Side chain by side chain: a minibinder for a DUF4168 protein

An arginine stands on a helix of the target, a DUF4168 domain-containing protein from Pseudomonadota, with its positive charge beside a largely nonpolar patch of methionine, valine and tyrosine. Facing it is a helical minibinder of 76 residues.

The target sequence: MKKQLTTALIAASLGLSSAAFAQQAGSTPGQPAPAAPTAPAEPAANFNNADLEKFAKVQGPLQEIRNEYSQKVQSTQEPEQAAQLQQEATGKMMEVVQESGLEVQTYNQIAVALQSDPELQAKVKSMMN

The starting binder: MIFDNMTKKELVKAINMLIFMIIQKIDMGKFSEKTKKEAIALIREINRERAERGEKLSAKELRSFAERTSIVLNKP

The two are predicted to dock like this:
């Protein structure tokens, strides 16, 4: 638990005052934010197709985990229990990525690049069935 | 505390794990598009610093990244 909680303590520090407040932060931010992209997207030339295929293949299982835990989080009224459920979900999702053979750093780089690269989005989507 | 005694290799692993958790939290949570974009911008910022510094970010810088991300994801 203590060494495994190193990652959870990093995530819990996101809510500095308590893990319960981390669960409440995203419900209704009150700012009028136009979506302005800040950086142009680079082509996906830096990602090989094998990594993109692994990324695409894990999206189904990851979405199943997200759906399962989203339902569980919605059914709980206790913020501390909701934080525990999200931590469990993150652990299961990390296992899915690791079992695929995709490095976590590479997963992160693809996920971030997808935010601003429509060609990469289309390429990854074409690899998903 | 957790970051203070980590080697550079352990710090890189911790940064990667933290980024992964933030990405999944964004996908699980009901955050506004603005909040999602702000969190992604923080990830891009630290990744740019990692590239410029050759993965030599300190435990202090990792702690700062975690704190800044927490502020973004926990805004009232």
């Amino acid at each position: 638990m203590k060494k495994q909680l190193t990652t959870a303590l990093i995530a819990a520090s996101l809510g500095l005052s308590s893990a319960a407040f981390a669960q409440q932060a995203g419900s209704t931010p009150g700012q009028p934010a136009p979506a302005a992209p800040t950086a142009p997207a680079e082509p996906a030339a830096n990602f090989n197709n094998a990594d993109l295929e692994k990324f695409a293949k894990v999206q189904g299982p990851l979405q199943e985990i997200r759906n399962e835990y989203s339902q569980k989080v919605q059914s709980t009224q206790e913020p501390e229990q909701a934080a525990q459920l999200q931590q469990e979900a993150t652990g299961k999702m990390m296992e899915v990525v690791q079992e695929s053979g995709l490095e976590v750093q590479t997963y992160n780089q693809i996920a971030v690049a997808l935010q601003s690269d429509p060609e990469l989005q289309a390429k990854v989507k074409s690899m998903m069935n | 505390m957790i970051f203070d005694n980590m080697t550079k290799k352990e710090l890189v692993k911790a940064i990667n794990m933290l980024i992964f958790m933030i990405i999944q939290k964004i996908d699980m949570g009901k955050f506004s598009e603005k909040t999602k974009k702000e969190a992604i911008a923080l990830i891009r910022e630290i990744n740019r610093e990692r590239a410029e510094r050759g993965e030599k970010l300190s435990a202090k810088e990792l702690r700062s990244f975690a704190e800044r991300t927490s502020i973004v994801l926990n805004k009232p």

The arginine is target R66, and the patch includes M93, M94, V97, V104 and Y107. The binder lays its first helix across both, while its second helix reaches target V112, Q115 and S116. Each candidate below is compared with its parent, the best design so far. All structures and effects are computed predictions, with no experiment to confirm them.

What does D27I do to a first-helix aspartate's place in the interface, given its salt bridge with target R66? Predicted affinity increases, and the candidate becomes the parent. The binder adopts a different pose, with isoleucine against target S13, L14 and R66. New nonpolar contact may outweigh the lost charge pair, though the repositioning makes the cause uncertain.

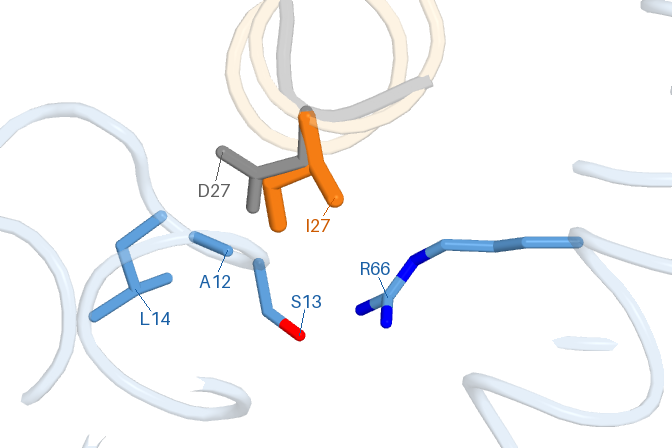
D27I, with the old side chain in gray, the new one in orange, and target A12, S13, L14 and R66 in blue. The close-ups each come from a single predicted structure, whose polar contacts are dashed; only those that persist from model to model count as bonds in the text.

Binder F20 nestles in the nonpolar patch, and I23 rests against target N108 and A111. How do F20P and I23V fare together? The candidate ranks far lower, with no reliable placement on the target. Proline removes the aromatic ring and tends to disrupt helices, which makes it the likelier cause, but the two substitutions are not separated.

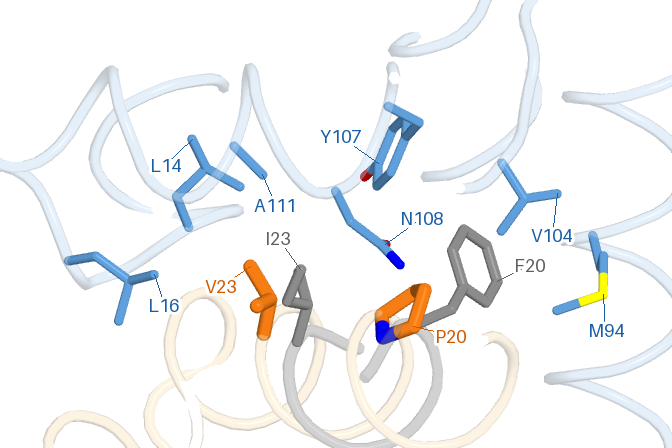
F20P and I23V overlaid on the parent's pose, near target M94, V104, Y107, N108 and A111.

Binder N16, also in the first helix, touches target Q105 and makes a backbone hydrogen bond to target N108. What about N16Y? It is expected to hurt. Both contacts survive in a shifted pose, so they do not explain the decline.

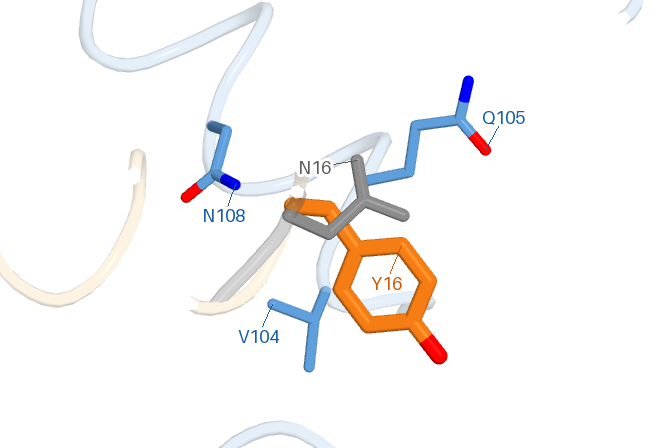
N16Y beside target V104, Q105 and N108.

What if F20S replaces the ring in the patch while I27V shortens the side chain against target S13, L14 and R66? The modelled interface deteriorates sharply, and no dependable pose emerges. A small, polar serine would probably leave the patch uncovered, although I27V may share the blame.

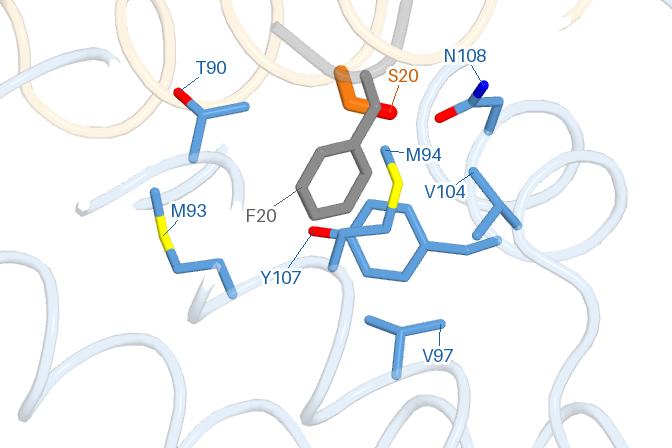
F20S overlaid on the parent's pose, among target T90, M93, M94, V97, V104 and Y107.

Does I26V matter, at a first-helix position that only grazes target L14 and L16? The ranking is about the same, and the parent stays. Valine makes no lasting contact, while binder R44 picks up target E42. The light touch at position 26 seems to contribute little.

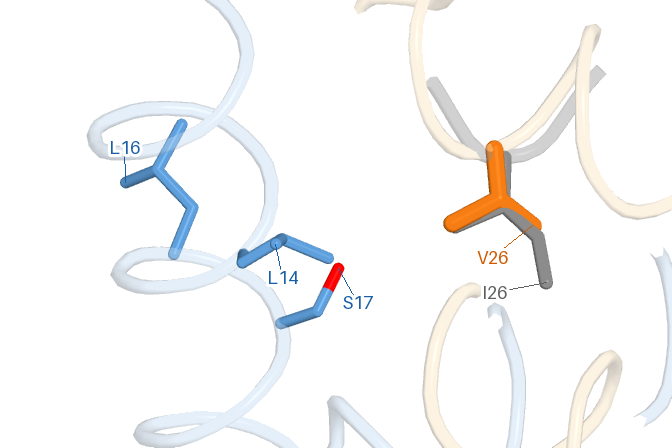
I26V near target L14, L16 and S17.

How does F20L fare alone, replacing the ring that spans target T90, M93, M94, V97, V104 and Y107? Predicted affinity decreases. In a shifted pose, leucine keeps M93, M94 and Y107 but misses the others. Being hydrophobic is apparently not enough here, and the reach and flat face of phenylalanine probably fill the patch better.

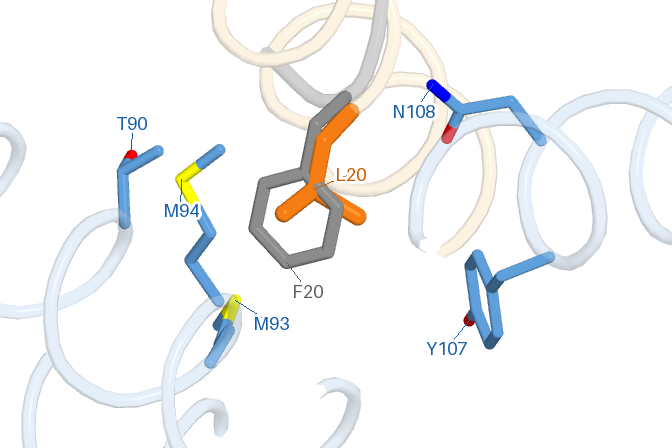
F20L with target T90, M93, M94, Y107 and N108.

Binder M28 leans on target R66 from the first helix. What comes of M28D? The modelled interface improves, and the substitution is carried forward. Aspartate stays against R66 and adds a salt bridge, a plausible source of the gain. The pose also shifts: binder R44 gains a hydrogen bond to target S116, while binder N16 and F20 lose touch with target Q105 and T90, respectively.

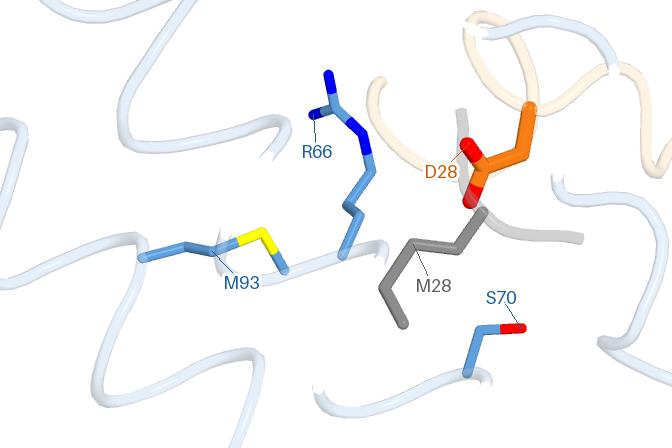
M28D with target R66, S70 and M93.

What does K37R do at a second-helix position with no persistent target contact? The predicted effect is neutral, so lysine stays. Arginine finds no steady partner either. A shift brings binder F3, N16 and M17 against target L9, Q105 and T6, respectively, showing that added contacts need not improve a design.

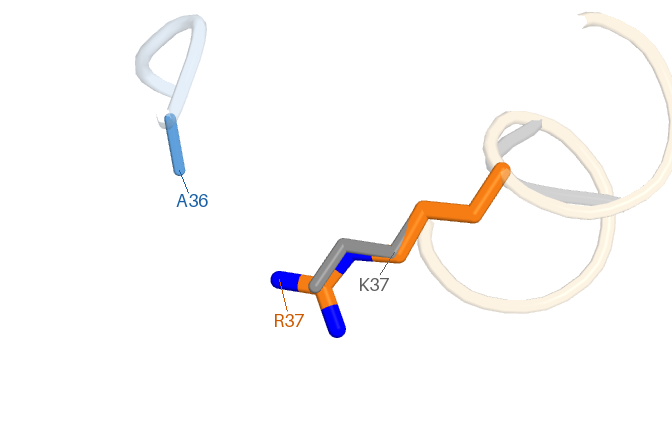
K37R with target A36.

Binder N16 now holds just its backbone hydrogen bond to target N108, and R48 in the second helix has no regular target partner. How do N16L and R48I compare with the parent? The pair ranks far lower. The pose shifts, leucine keeps the bond and touches target Q105, and I48 stays out of contact. These contacts do not account for the drop, which could come from either substitution.

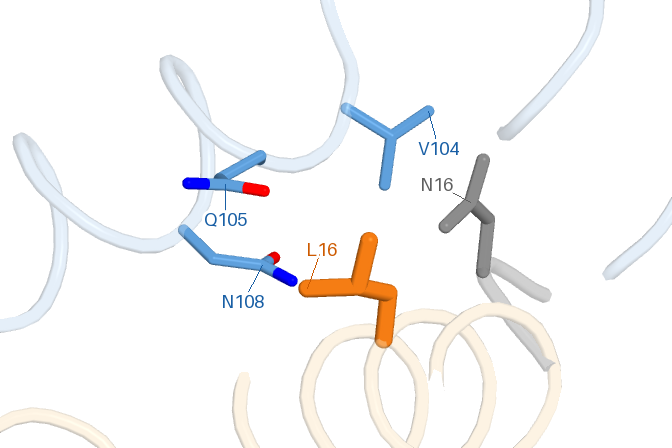
N16L beside target V104, Q105 and N108.

In the current parent, I27 only brushes target R66 and Y107, and M1, in the binder's opening loop, has no stable contact. What happens with M1S and I27A? The predicted effect is positive, and both enter the parent. In the shifted pose, serine remains free of the target and alanine just skims R66. A small, helix-friendly residue at 27 may let the helix settle better, but neither substitution is tested alone.

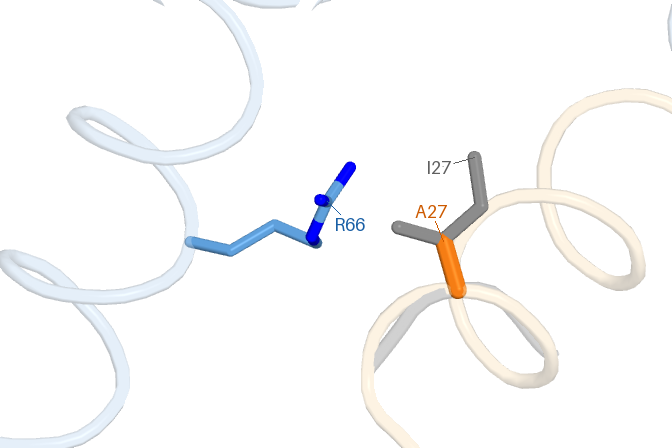
I27A next to target R66.

Binder M21 lies against target T90, and I43 in the second helix against target V112. What follows when M21D and I43E make both acidic? Predicted affinity decreases. Both contacts persist through a shift, and new hydrogen bonds join binder D21 to target T90 and binder N47 to target Q109. The cost of partly burying charge may exceed what those bonds return, though each position's share is unknown.

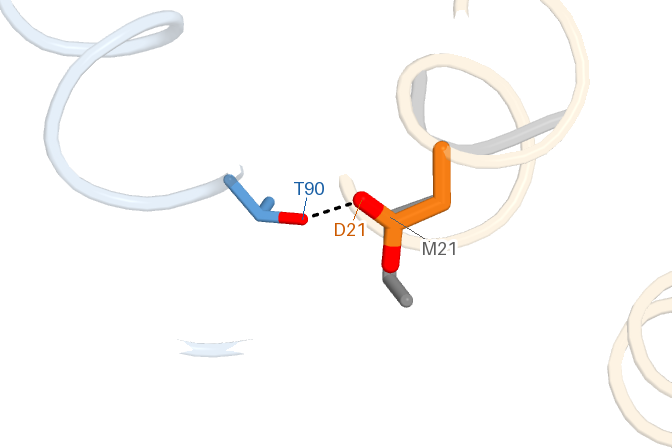
M21D next to target T90.

Binder Q24 hydrogen-bonds to target R66 and Y107 and touches M93, one helical turn from F20 in the patch. Where do F20V and Q24N rank? Far lower, with no trustworthy pose. Both side chains are shorter, so valine probably underfills the patch, and asparagine may fall short of glutamine's partners.

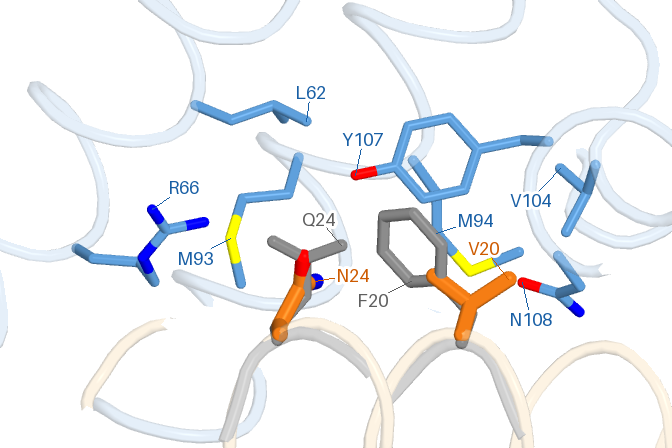
F20V and Q24N overlaid on the parent's pose, near target R66, M93, M94, V104 and Y107.

What about changing that same glutamine with Q24V, alongside N16E at the backbone link to target N108? The combination is expected to hurt badly. As the pose shifts, glutamate keeps the backbone bond, adds a hydrogen bond to N108 and touches target Q105. Valine retains target M93, but its side chain cannot hydrogen-bond to R66 or Y107. That loss is a plausible cause, yet every candidate altering binder N16 has also ranked lower.

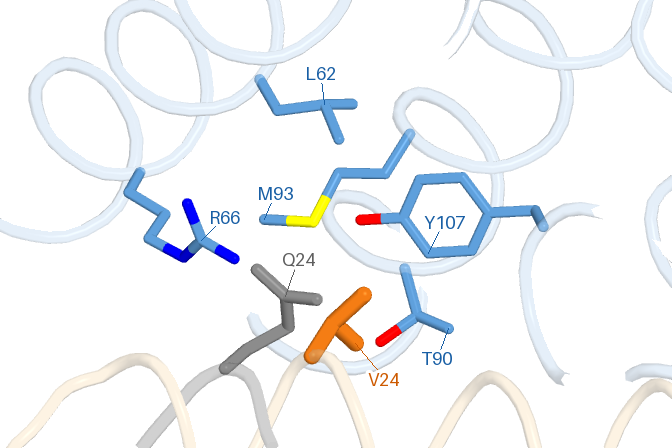
Q24V with target L62, R66, T90, M93 and Y107.

With alanine now at binder position 27, what is the effect of D28M, which trades the salt bridge to target R66 for the original methionine? The modelled interface deteriorates. Methionine still touches R66 in a shifted pose, and binder A27 settles against it too, but neither offers a charge. This supports the inference that the salt bridge gives D28 its advantage.

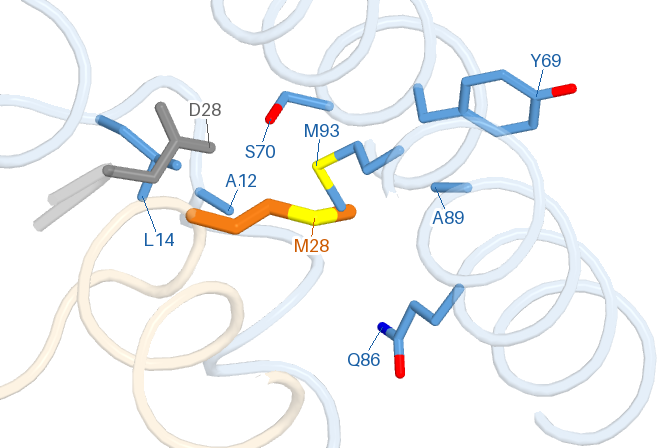
D28M with target Y69, S70, Q86, A89 and M93 among the surrounding residues.

The binder's own S70, in its third helix, has no consistent contact with the target. Does S70L change anything? Predicted affinity holds about level, and the parent is kept. Leucine reaches target S13, and binder M17 meets target I10 as the pose shifts, but these peripheral contacts appear to add little.

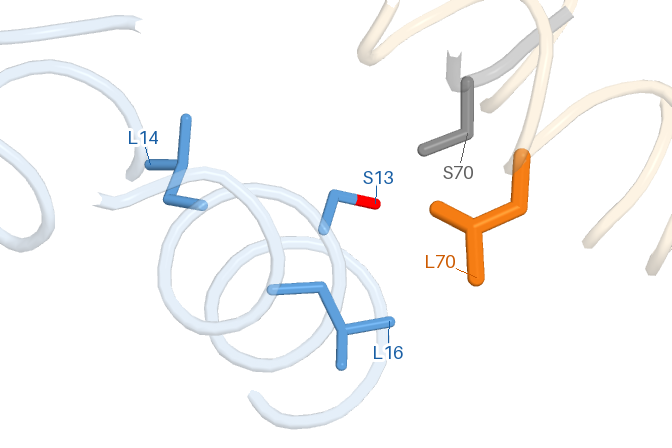
Binder S70L near target S13, L14 and L16.

Binder I19 sits against target N108 from the first helix, while K36 in the second makes glancing contact with target Q115. How do I19E and K36Y fare? The predicted effect is strongly negative, and the binder has no convincing placement. Putting a charge at a packed position seems the likelier problem, but the bulky tyrosine cannot be ruled out.

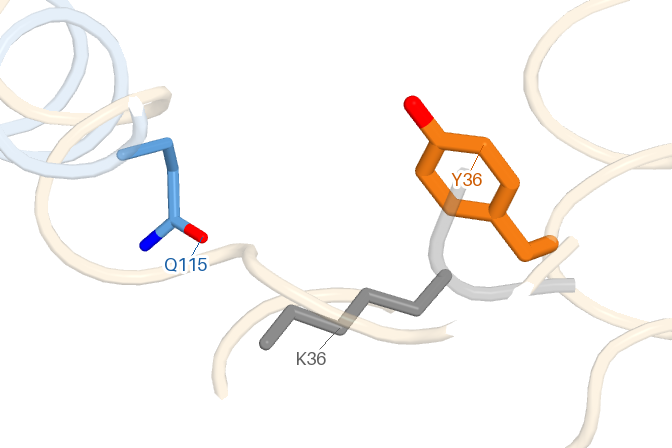
K36Y overlaid on the parent's pose, near target Q115.

The best design of the series carries M1S, D27A (by way of isoleucine) and M28D. It ranks far higher than the start, and its interface is predicted with confidence.

Its sequence: SIFDNMTKKELVKAINMLIFMIIQKIADGKFSEKTKKEAIALIREINRERAERGEKLSAKELRSFAERTSIVLNKP

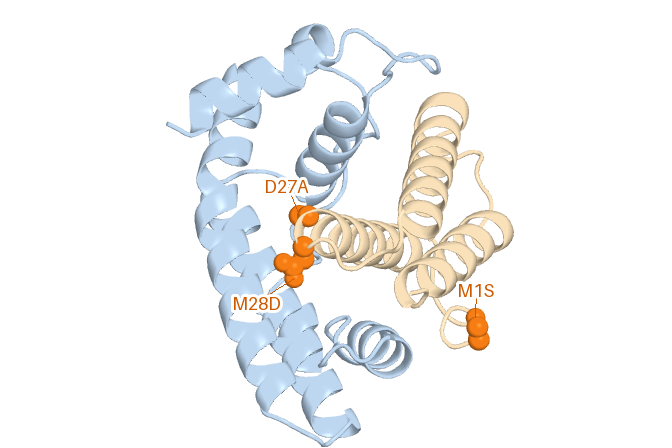
The whole final complex, with the target in pale blue, the binder in pale orange, and the side chains changed by M1S, D27A and M28D as orange spheres.

Against this target, the predictions favor a helix that covers the nonpolar patch and offers polar partners to R66. Binder position 20 does best with phenylalanine, spread across target M93, M94, V97, V104 and Y107. Glutamine at 24 supplies hydrogen bonds to target R66 and Y107. The acidic partner for R66 is favored at 28, with a small, uncharged residue at 27 in the best design. Around that core, the binder keeps asparagine at 16 and hydrophobic M17, I19, M21 and I23, while I40, I43 and R44 on its second helix meet target Q115, V112 and S116.

The predictions disfavor shrinking binder F20, placing tyrosine at 16 or giving up the charge at 28. On the weaker evidence of paired substitutions, they also disfavor other replacements of N16, shortening Q24, and putting acids at the packed positions 19, 21 and 43. The peripheral substitutions at 26, 37 and 70 offer no clear predicted gain.